Mutants of a minibinder against hydroxyphenylacetyl-CoA thioesterase PaaI

The target was hydroxyphenylacetyl-CoA thioesterase PaaI.

Target sequence: MNAEEQQAAAERYGRWMAQHDRFANALGIELQQVAPGYCRVSMQVREEMLNAVGMTHGGATFSLADFAFAVASNSHGRTAVALSAQINYPGASRAGDQLVAEAKEASVSGRTGLYNIEVRNQEQRLVAQFTGTVYRRTDNLSEWMNGEKR

Starting binder sequence: MSEEERFEKILSLIMEALRRRGVPFSLTPEKIILAEKGNKVVEIELKPNKLGNFRAYARVKDRKTGEVSLYSATLKKEGVEEQIDKHLDVVFQ

Structure prediction before any mutation:
């Protein structure tokens, strides 16, 4: 499969995941870019996403990064499930902020993949740094897209 | 209004917004909008979601660099025209 075909496939996988991920849809996560091993997505911080002191709940930020991670890791077609994830919160955000998560594949080796995700606000200030690993399964995302799996 | 009627209405609003922006476009039999502006070649596809809204997917290819972006925007029943304009601002920035 050439680079153009790999790009088109990654776009199809990412679009399907964005369409069918109920949690991501409930959070208002939107696509900006998808490529093999890469994903950029956005989310506007809403009032119901705030913690007790009025700042963005860490769980909301985590969920945005996690979705970027999921799209990037499944972008090759082989399904990938999270094995571990780590997040650091160097910056805060608040209601009305536009957060962007950018996921980049660091390595893929056999059954595992390593991904780095950065979350930045509309001023490009770093809000979170996320590192995740996946276990790469033997089935393909296309099997789910075609209705061959539930 | 039925989902089919809402689909056609929203599709029409997107095309009207493109006309107001002076962006040349055509519509395929599959109801995909094909638009061009400068070096950008754009495909816009509209799909319903399970929450009773619609979602627009815009694939943007830059002819000079070959770079591809894939923007989505959720179009809610209220304020849909403003949401379309914001989406097109991002798509054609």
């Amino acid at each position: 499969m050439n680079a153009e075909e790999q790009q088109a496939a990654a776009e199809r996988y990412g679009r399907w995941m964005a369409q069918h991920d109920r949690f991501a849809n409930a959070l208002g996560i939107e696509l900006q870019q998808v490529a093999p091993g890469y994903c950029r997505v956005s989310m506007q911080v809403r009032e119901e996403m705030l913690n007790a002191v009025g700042m963005t709940h860490g769980g909301a930020t985590f969920s945005l990064a996690d979705f970027a991670f999921a799209v990037a890791s499944n972008s090759h077609g082989r399904t990938a499930v999270a094995l571990s994830a780590q997040i650091n919160y160097p910056g805060a955000s608040r209601a009305g902020d536009q957060l962007v998560a950018e996921a980049k594949e660091a390595s893929v080796s056999g059954r595992t993949g390593l991904y780095n995700i950065e979350v930045r606000n509309q001023e490009q200030r770093l809000v979170a740094q996320f590192t995740g690993t996946v276990y790469r399964r033997t089935d393909n995302l296309s099997e789910w897209m075609n209705g061959e799996k539930r | 209004m039925s989902e089919e009627e809402r689909f056609e209405k929203i599709l029409s609003l997107i095309m009207e917004a493109l006309r107001r922006r002076g962006v040349p476009f055509s519509l395929t039999p599959e109801k995909i909008i094909l638009a061009e502006k400068g070096n950008k070649v754009v495909e816009i596809e509209l799909k319903p979601n399970k929450l009773g809204n619609f979602r627009a997917y815009a694939r943007v290819k830059d002819r000079k660099t070959g770079e591809v972006s894939l923007y989505s925007a959720t179009l809610k029943k209220e304020g849909v025209e403003e949401q379309i304009d914001k989406h097109l601002d991002v798509v054609f920035q």

All structures and effects on binding reported here were computed rather than measured.

Mutant 1. V68T+S72F changed the binder's fifth strand, where Val68 made a backbone hydrogen bond to target Gln33 and Ser72 hydrogen-bonded to target Glu30 and the Leu31 backbone. In this variant, the binder's predicted hold on the target was far weaker than at the start. No reliable pose emerged, possibly because phenylalanine was too bulky where the two backbones met.

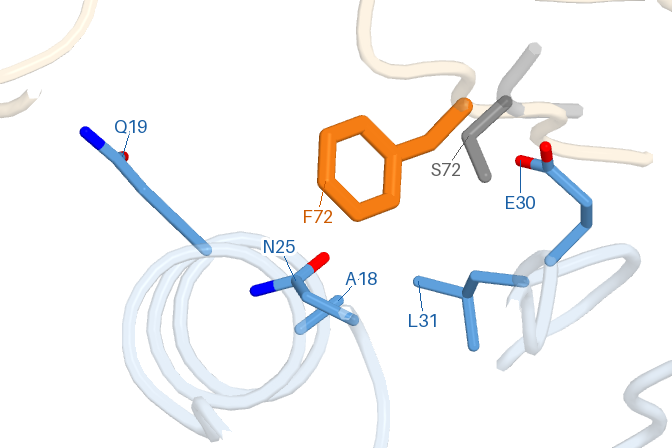
S72F, with the old side chain in gray, the new in orange, and target residues including Glu30 and Leu31 in blue. Here and below, any dashes link polar atoms that lie close in one sampled model; a bond that most other predictions lack is treated as absent in the text.

Mutant 2. P48R+R55Q+K61R+A73R replaced Pro48, which made a backbone hydrogen bond to target Gln19, and Arg55, which formed a salt bridge with target Glu30 and hydrogen bonds to Ala18, Asn25 and Ile29. Binder Lys61 and Ala73 made only marginal contact. Placed in the starting design, the set was predicted to be highly unfavorable to binding. The complex was too uncertain to implicate any one mutation.

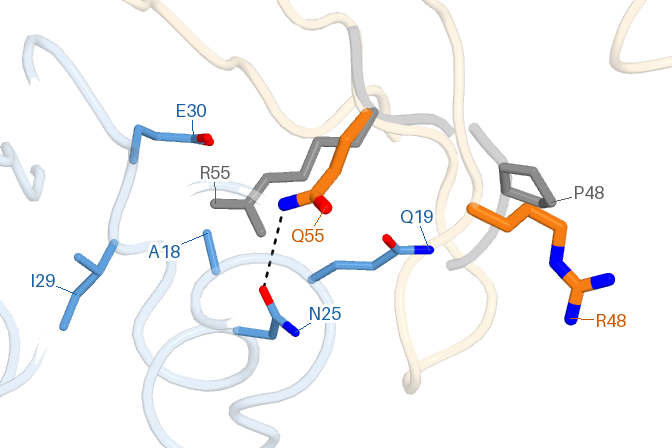
P48R+R55Q with target Gln19, Asn25 and Glu30.

Mutant 3. N49Y+R55L+Y57F altered Arg55 together with Asn49, which grazed target Gln19, and Tyr57, which lay against target Arg15, Gln19 and Leu31 and hydrogen-bonded to Gln19. The variant was modelled as binding less tightly than the start. Tyr49 hydrogen-bonded to target Ala18 and Asn25, Leu55 met target Gln19, and Phe57 rested on target Arg15 and Ala18. However, target Glu30 lost its salt bridge and hydrogen bonds from binder Ser72 and Thr74, which may have outweighed the gains.

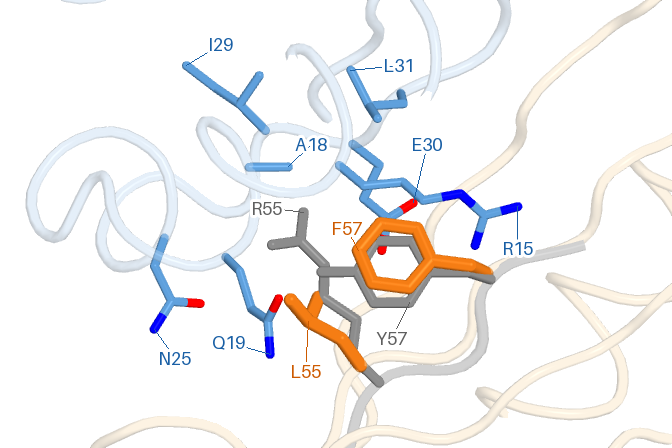
R55L+Y57F with target Arg15, Ala18, Gln19 and Glu30.

Mutant 4. Y57Q+T74R replaced the Tyr57 ring and Thr74, a hydrogen-bond partner of target Glu30. Carrying this pair, the binder was severely impaired in predicted binding relative to the start. It could not be placed with confidence, perhaps because flexible, polar glutamine was a poor substitute for an aromatic face.

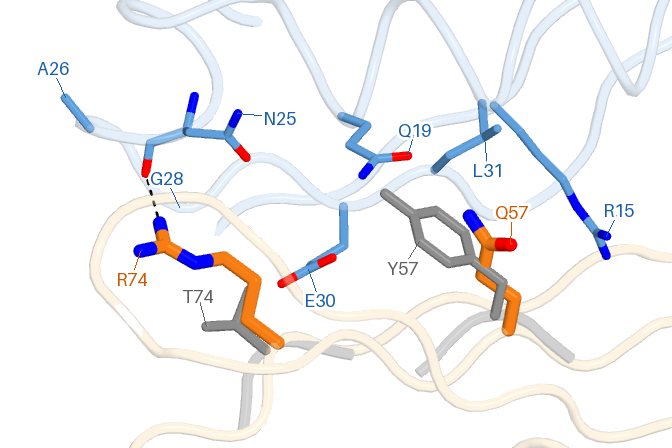
Y57Q+T74R with target Arg15, Gln19, Glu30 and Leu31.

Mutant 5. R55Y+L70F+V80S changed Arg55, Val80, which had no stable target contact, and Leu70, which nestled among target Glu11, Arg15 and Leu31 and paired backbones with Gln32. Relative to the start, the mutant was expected to bind much worse. Its pose was unresolved, so crowding by the two new rings remained a conjecture.

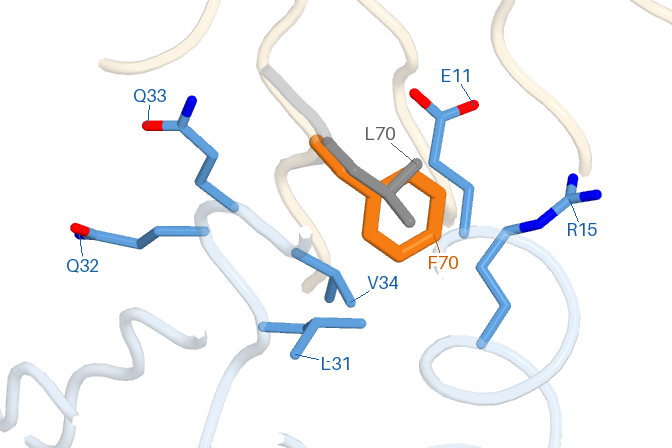
L70F with target Glu11, Arg15, Leu31 and Gln32.

Mutant 6. K50D+V68I replaced loop residue Lys50, which sat near the likewise positive target Arg22, and Val68, beside target Gln33. Against the start, it won on predicted binding and became the best design so far. Asp50 lightly contacted target Gln19, His20 and Arg22, while Ile68 kept the backbone hydrogen bond. Relief of charge repulsion was a plausible cause, although neither mutation was tested alone.

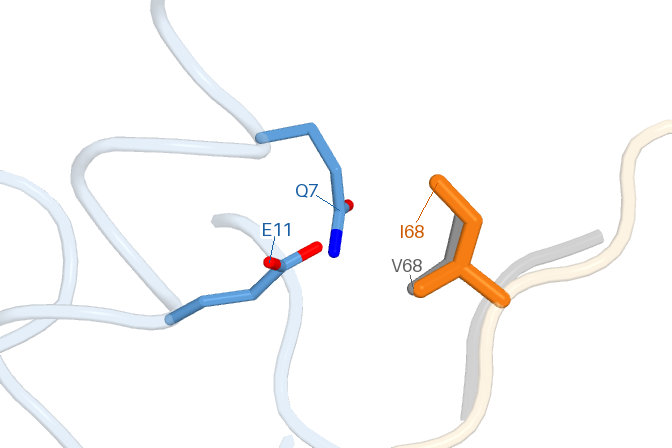
V68I with target Gln7 and Glu11.

Mutant 7. R55D+Y71F changed Arg55, still paired with target Glu30, and Tyr71, which leaned on target Gln32. The variant's computed hold was far weaker than that of the best design so far. No dependable pose resulted; aspartate may have been repelled by target Glu30.

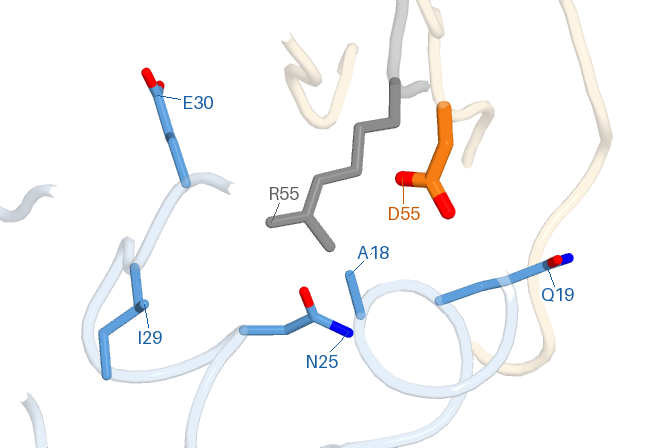
R55D with target Ala18, Asn25 and Glu30.

Mutant 8. E45W+S69T+S72L replaced Glu45, salt-bridged to target Arg15, Ser69, which brushed target Gln32, and Ser72, bonded to target Leu31. In the best design so far, these mutations seemed strongly unfavorable to predicted binding. The contacts could not be assigned, but the result was again compatible with limited room at binder position 72.

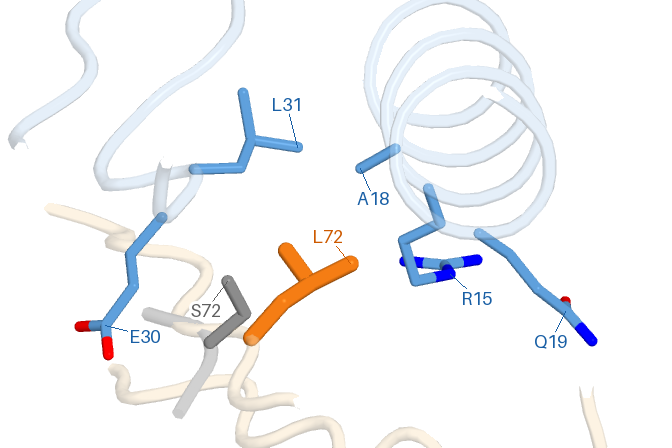
S72L with target Ala18, Glu30 and Leu31.

Mutant 9. R59E+A73N altered Arg59, which formed a salt bridge with target Glu11, and Ala73, which now made a backbone hydrogen bond to target Glu30. The variant was predicted to bind far less tightly than the best design so far. Its placement was uncertain, but charge reversal at position 59 could have turned attraction into repulsion.

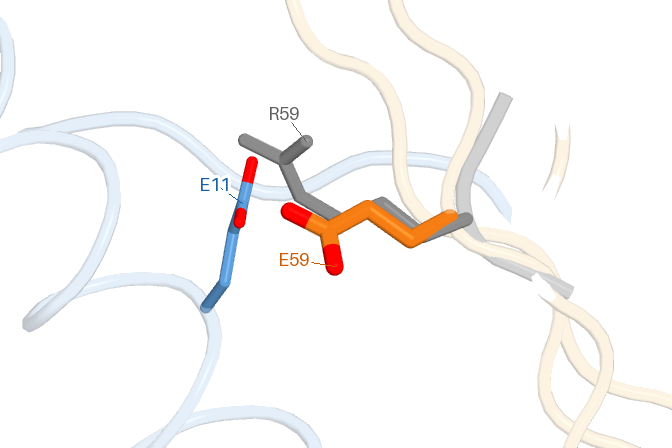
R59E with target Glu11.

Mutant 10. Y57G+K86R changed Tyr57, seated on target Arg15, Gln19 and Leu31, and Lys86, a helix residue without lasting target contact. With these mutations, the binder was greatly impaired in modelled binding compared with the best design so far. It adopted no clear pose. Glycine, which offers no side chain for packing and tends to destabilize strands, was the likelier cause.

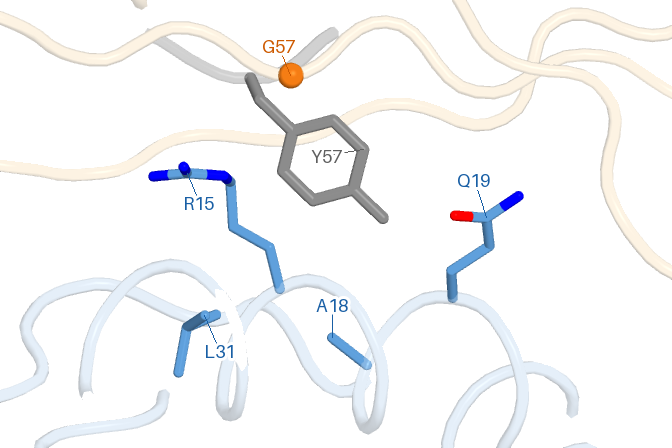
Y57G with target Arg15, Ala18, Gln19 and Leu31.

Mutant 11. D50L+L51N+R55F replaced Arg55 and two loop residues, Asp50 near target His20 and Arg22, and Leu51 against target Asn25. Relative to the best design so far, it was computed to bind much worse. Without a trustworthy pose, the loop changes could not be separated from the ring introduced at position 55.

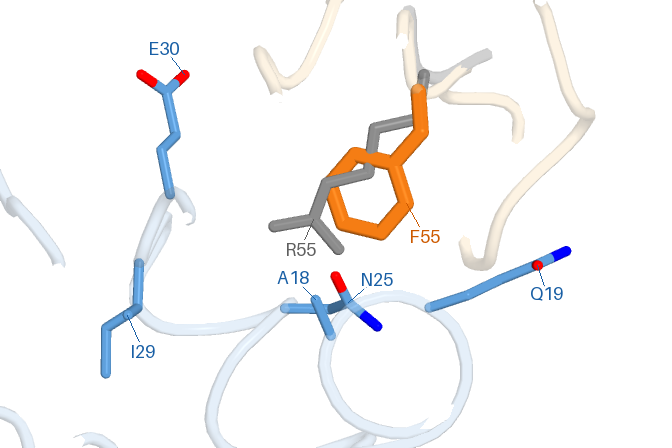
R55F with target Ala18, Asn25 and Glu30.

Mutant 12. Y57F+Y71L+A73K+Q83K changed Tyr57, hydrogen-bonded to target Gln19, Tyr71 on target Gln32, Ala73 beside target Glu30, and Gln83, which lacked a steady target partner. Against the best design so far, it came out ahead on predicted binding and was carried forward. Phe57 lay on target Arg15, Ala18 and Leu31, Leu71 and Lys73 kept their predecessors' contacts, and Lys83 gained none. Binder Asn49 acquired a hydrogen bond to target Asn25, and binder Asp50 one to the target Gln19 backbone. The hydroxyl at position 57 thus appeared dispensable, and closer seating of the loop may have helped.

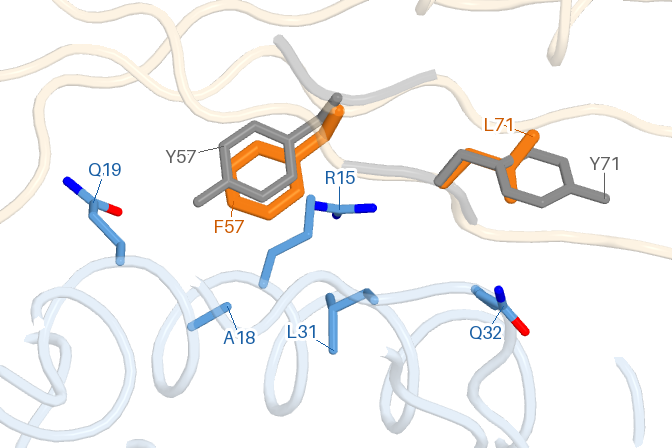
Y57F+Y71L with target Arg15, Ala18, Leu31 and Gln32.

Mutant 13. L70P+S72N replaced Leu70 and Ser72, whose backbones paired with target Gln32 and Leu31, respectively. The binder's expected hold was far weaker than in the best design so far. No convincing complex was obtained. Proline lacks an amide hydrogen and probably disrupted strand pairing, while asparagine may have added crowding.

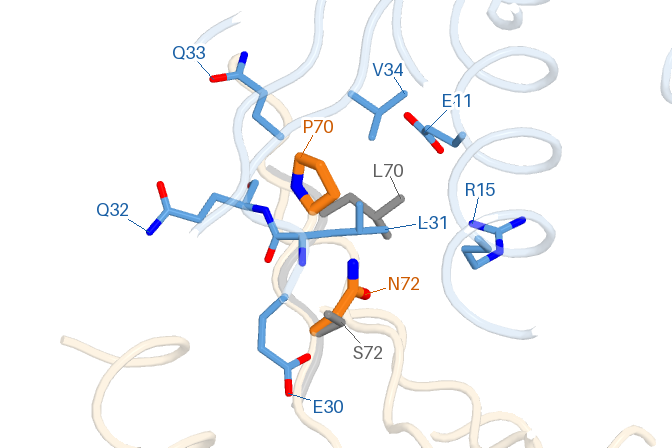
L70P+S72N, laid onto the earlier design's pose, with target Glu30, Leu31 and Gln32.

Mutant 14. D50T+F57Q altered Asp50, by now hydrogen-bonded to target Gln19 and His20 and resting against His20 and Arg22, and Phe57, which covered target Arg15, Ala18 and Leu31. Introduced into the best design so far, the pair appeared very unfavorable to computed binding. The pose was indeterminate, but as in mutants 4 and 10, loss of the ring was a reasonable suspect.

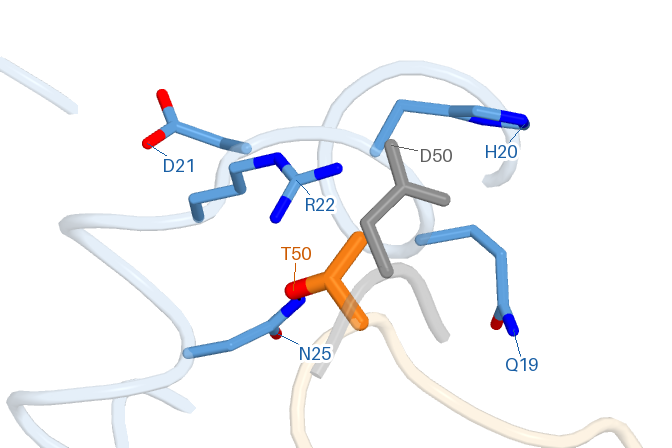
D50T with target Gln19, His20 and Arg22.

Mutant 15. E45R+D50P+R55I replaced loop residue Asp50 along with Glu45 and Arg55, the salt-bridge partners of target Arg15 and Glu30, respectively. The variant was predicted to bind more tightly than the best design so far and took its place. Arg45 lay against target Arg15 despite their like charges, Pro50 rested on target His20 and Arg22, and Ile55 scarcely reached the target. Target Glu30 lost hydrogen bonds with binder Ser72 and Lys73 but gained a salt bridge with the latter. That bridge may have compensated for Arg55, and proline may have stiffened the loop, though the contacts did not fully explain the gain.

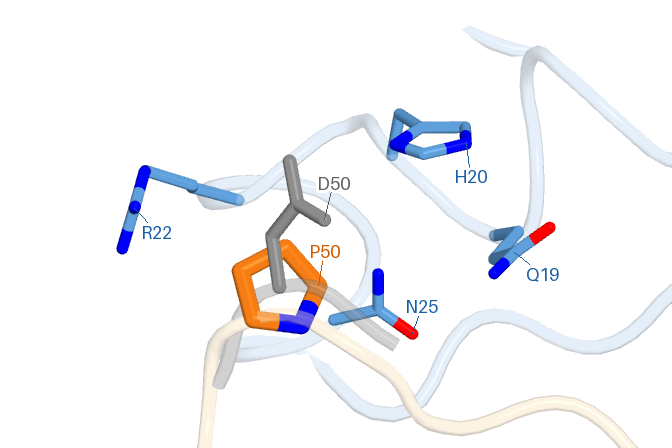
D50P with target Gln19, His20, Arg22 and Asn25.

Mutant 16. R59Q+L70Y+L71V changed Arg59, paired with target Glu11, Leu70, lodged among target Glu11, Arg15, Leu31 and Val34, and Leu71 on target Gln32. Carrying them, the binder was heavily impaired in predicted binding relative to the best design so far. Gln59 made a hydrogen bond in place of the salt bridge. Tyr70 kept the backbone pairing and hydrogen-bonded to target Glu11, but no longer packed against Arg15, Leu31 or Val34, and Val71 made only glancing contact. Weaker charge pairing and lost nonpolar packing may both have contributed.

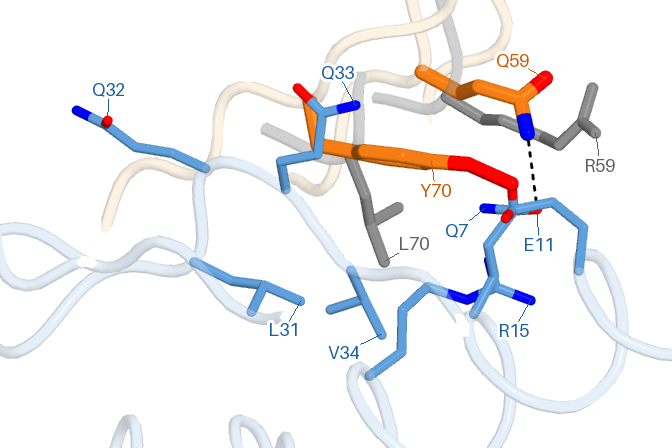
R59Q+L70Y with target Glu11, Arg15, Leu31, Gln32 and Val34.

The best design overall was mutant 15, which carried E45R+K50P+R55I+Y57F+V68I+Y71L+A73K+Q83K relative to the start. It was predicted to bind far better than the starting design, through a confidently modelled interface.

Final binder sequence: MSEEERFEKILSLIMEALRRRGVPFSLTPEKIILAEKGNKVVEIRLKPNPLGNFIAFARVKDRKTGEISLLSKTLKKEGVEEKIDKHLDVVFQ

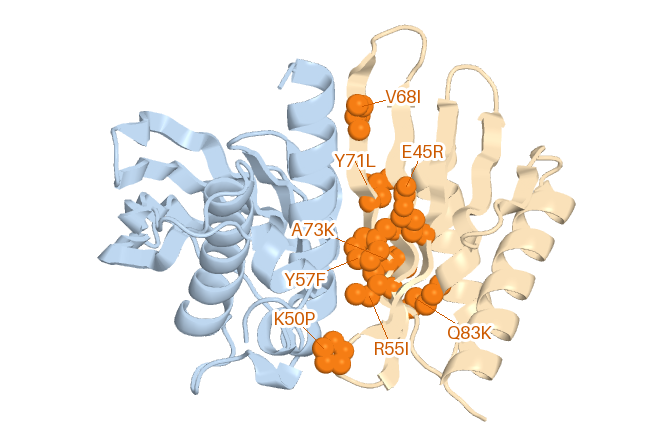
The final complex, with the target in pale blue, the binder in pale orange, and side chains that differ from the start as orange spheres.

The predictions favored a binder whose fifth strand paired with the target strand at Glu30 to Gln32, with leucine at binder position 70 reaching target Leu31 and Val34, a small serine at 72, and leucine or tyrosine at 71 against target Gln32. They also favored an aromatic ring at binder position 57 over target Arg15 and Leu31, arginine at 59 opposite target Glu11, and a positive partner for target Glu30, supplied by either binder Arg55 or Lys73. In and beside the binder's loop, the preferred designs had aspartate or proline at 50 near target His20 and Arg22, flanked by Asn49 and Leu51 on target Asn25.

The predictions disfavored binders with larger residues at 72, proline or aromatics at 70, glutamine or glycine at 57, or acids at 55 or 59 facing the target's glutamates. Because every mutant combined several mutations, these preferences were inferred from recurring patterns and modelled contacts rather than from isolated changes.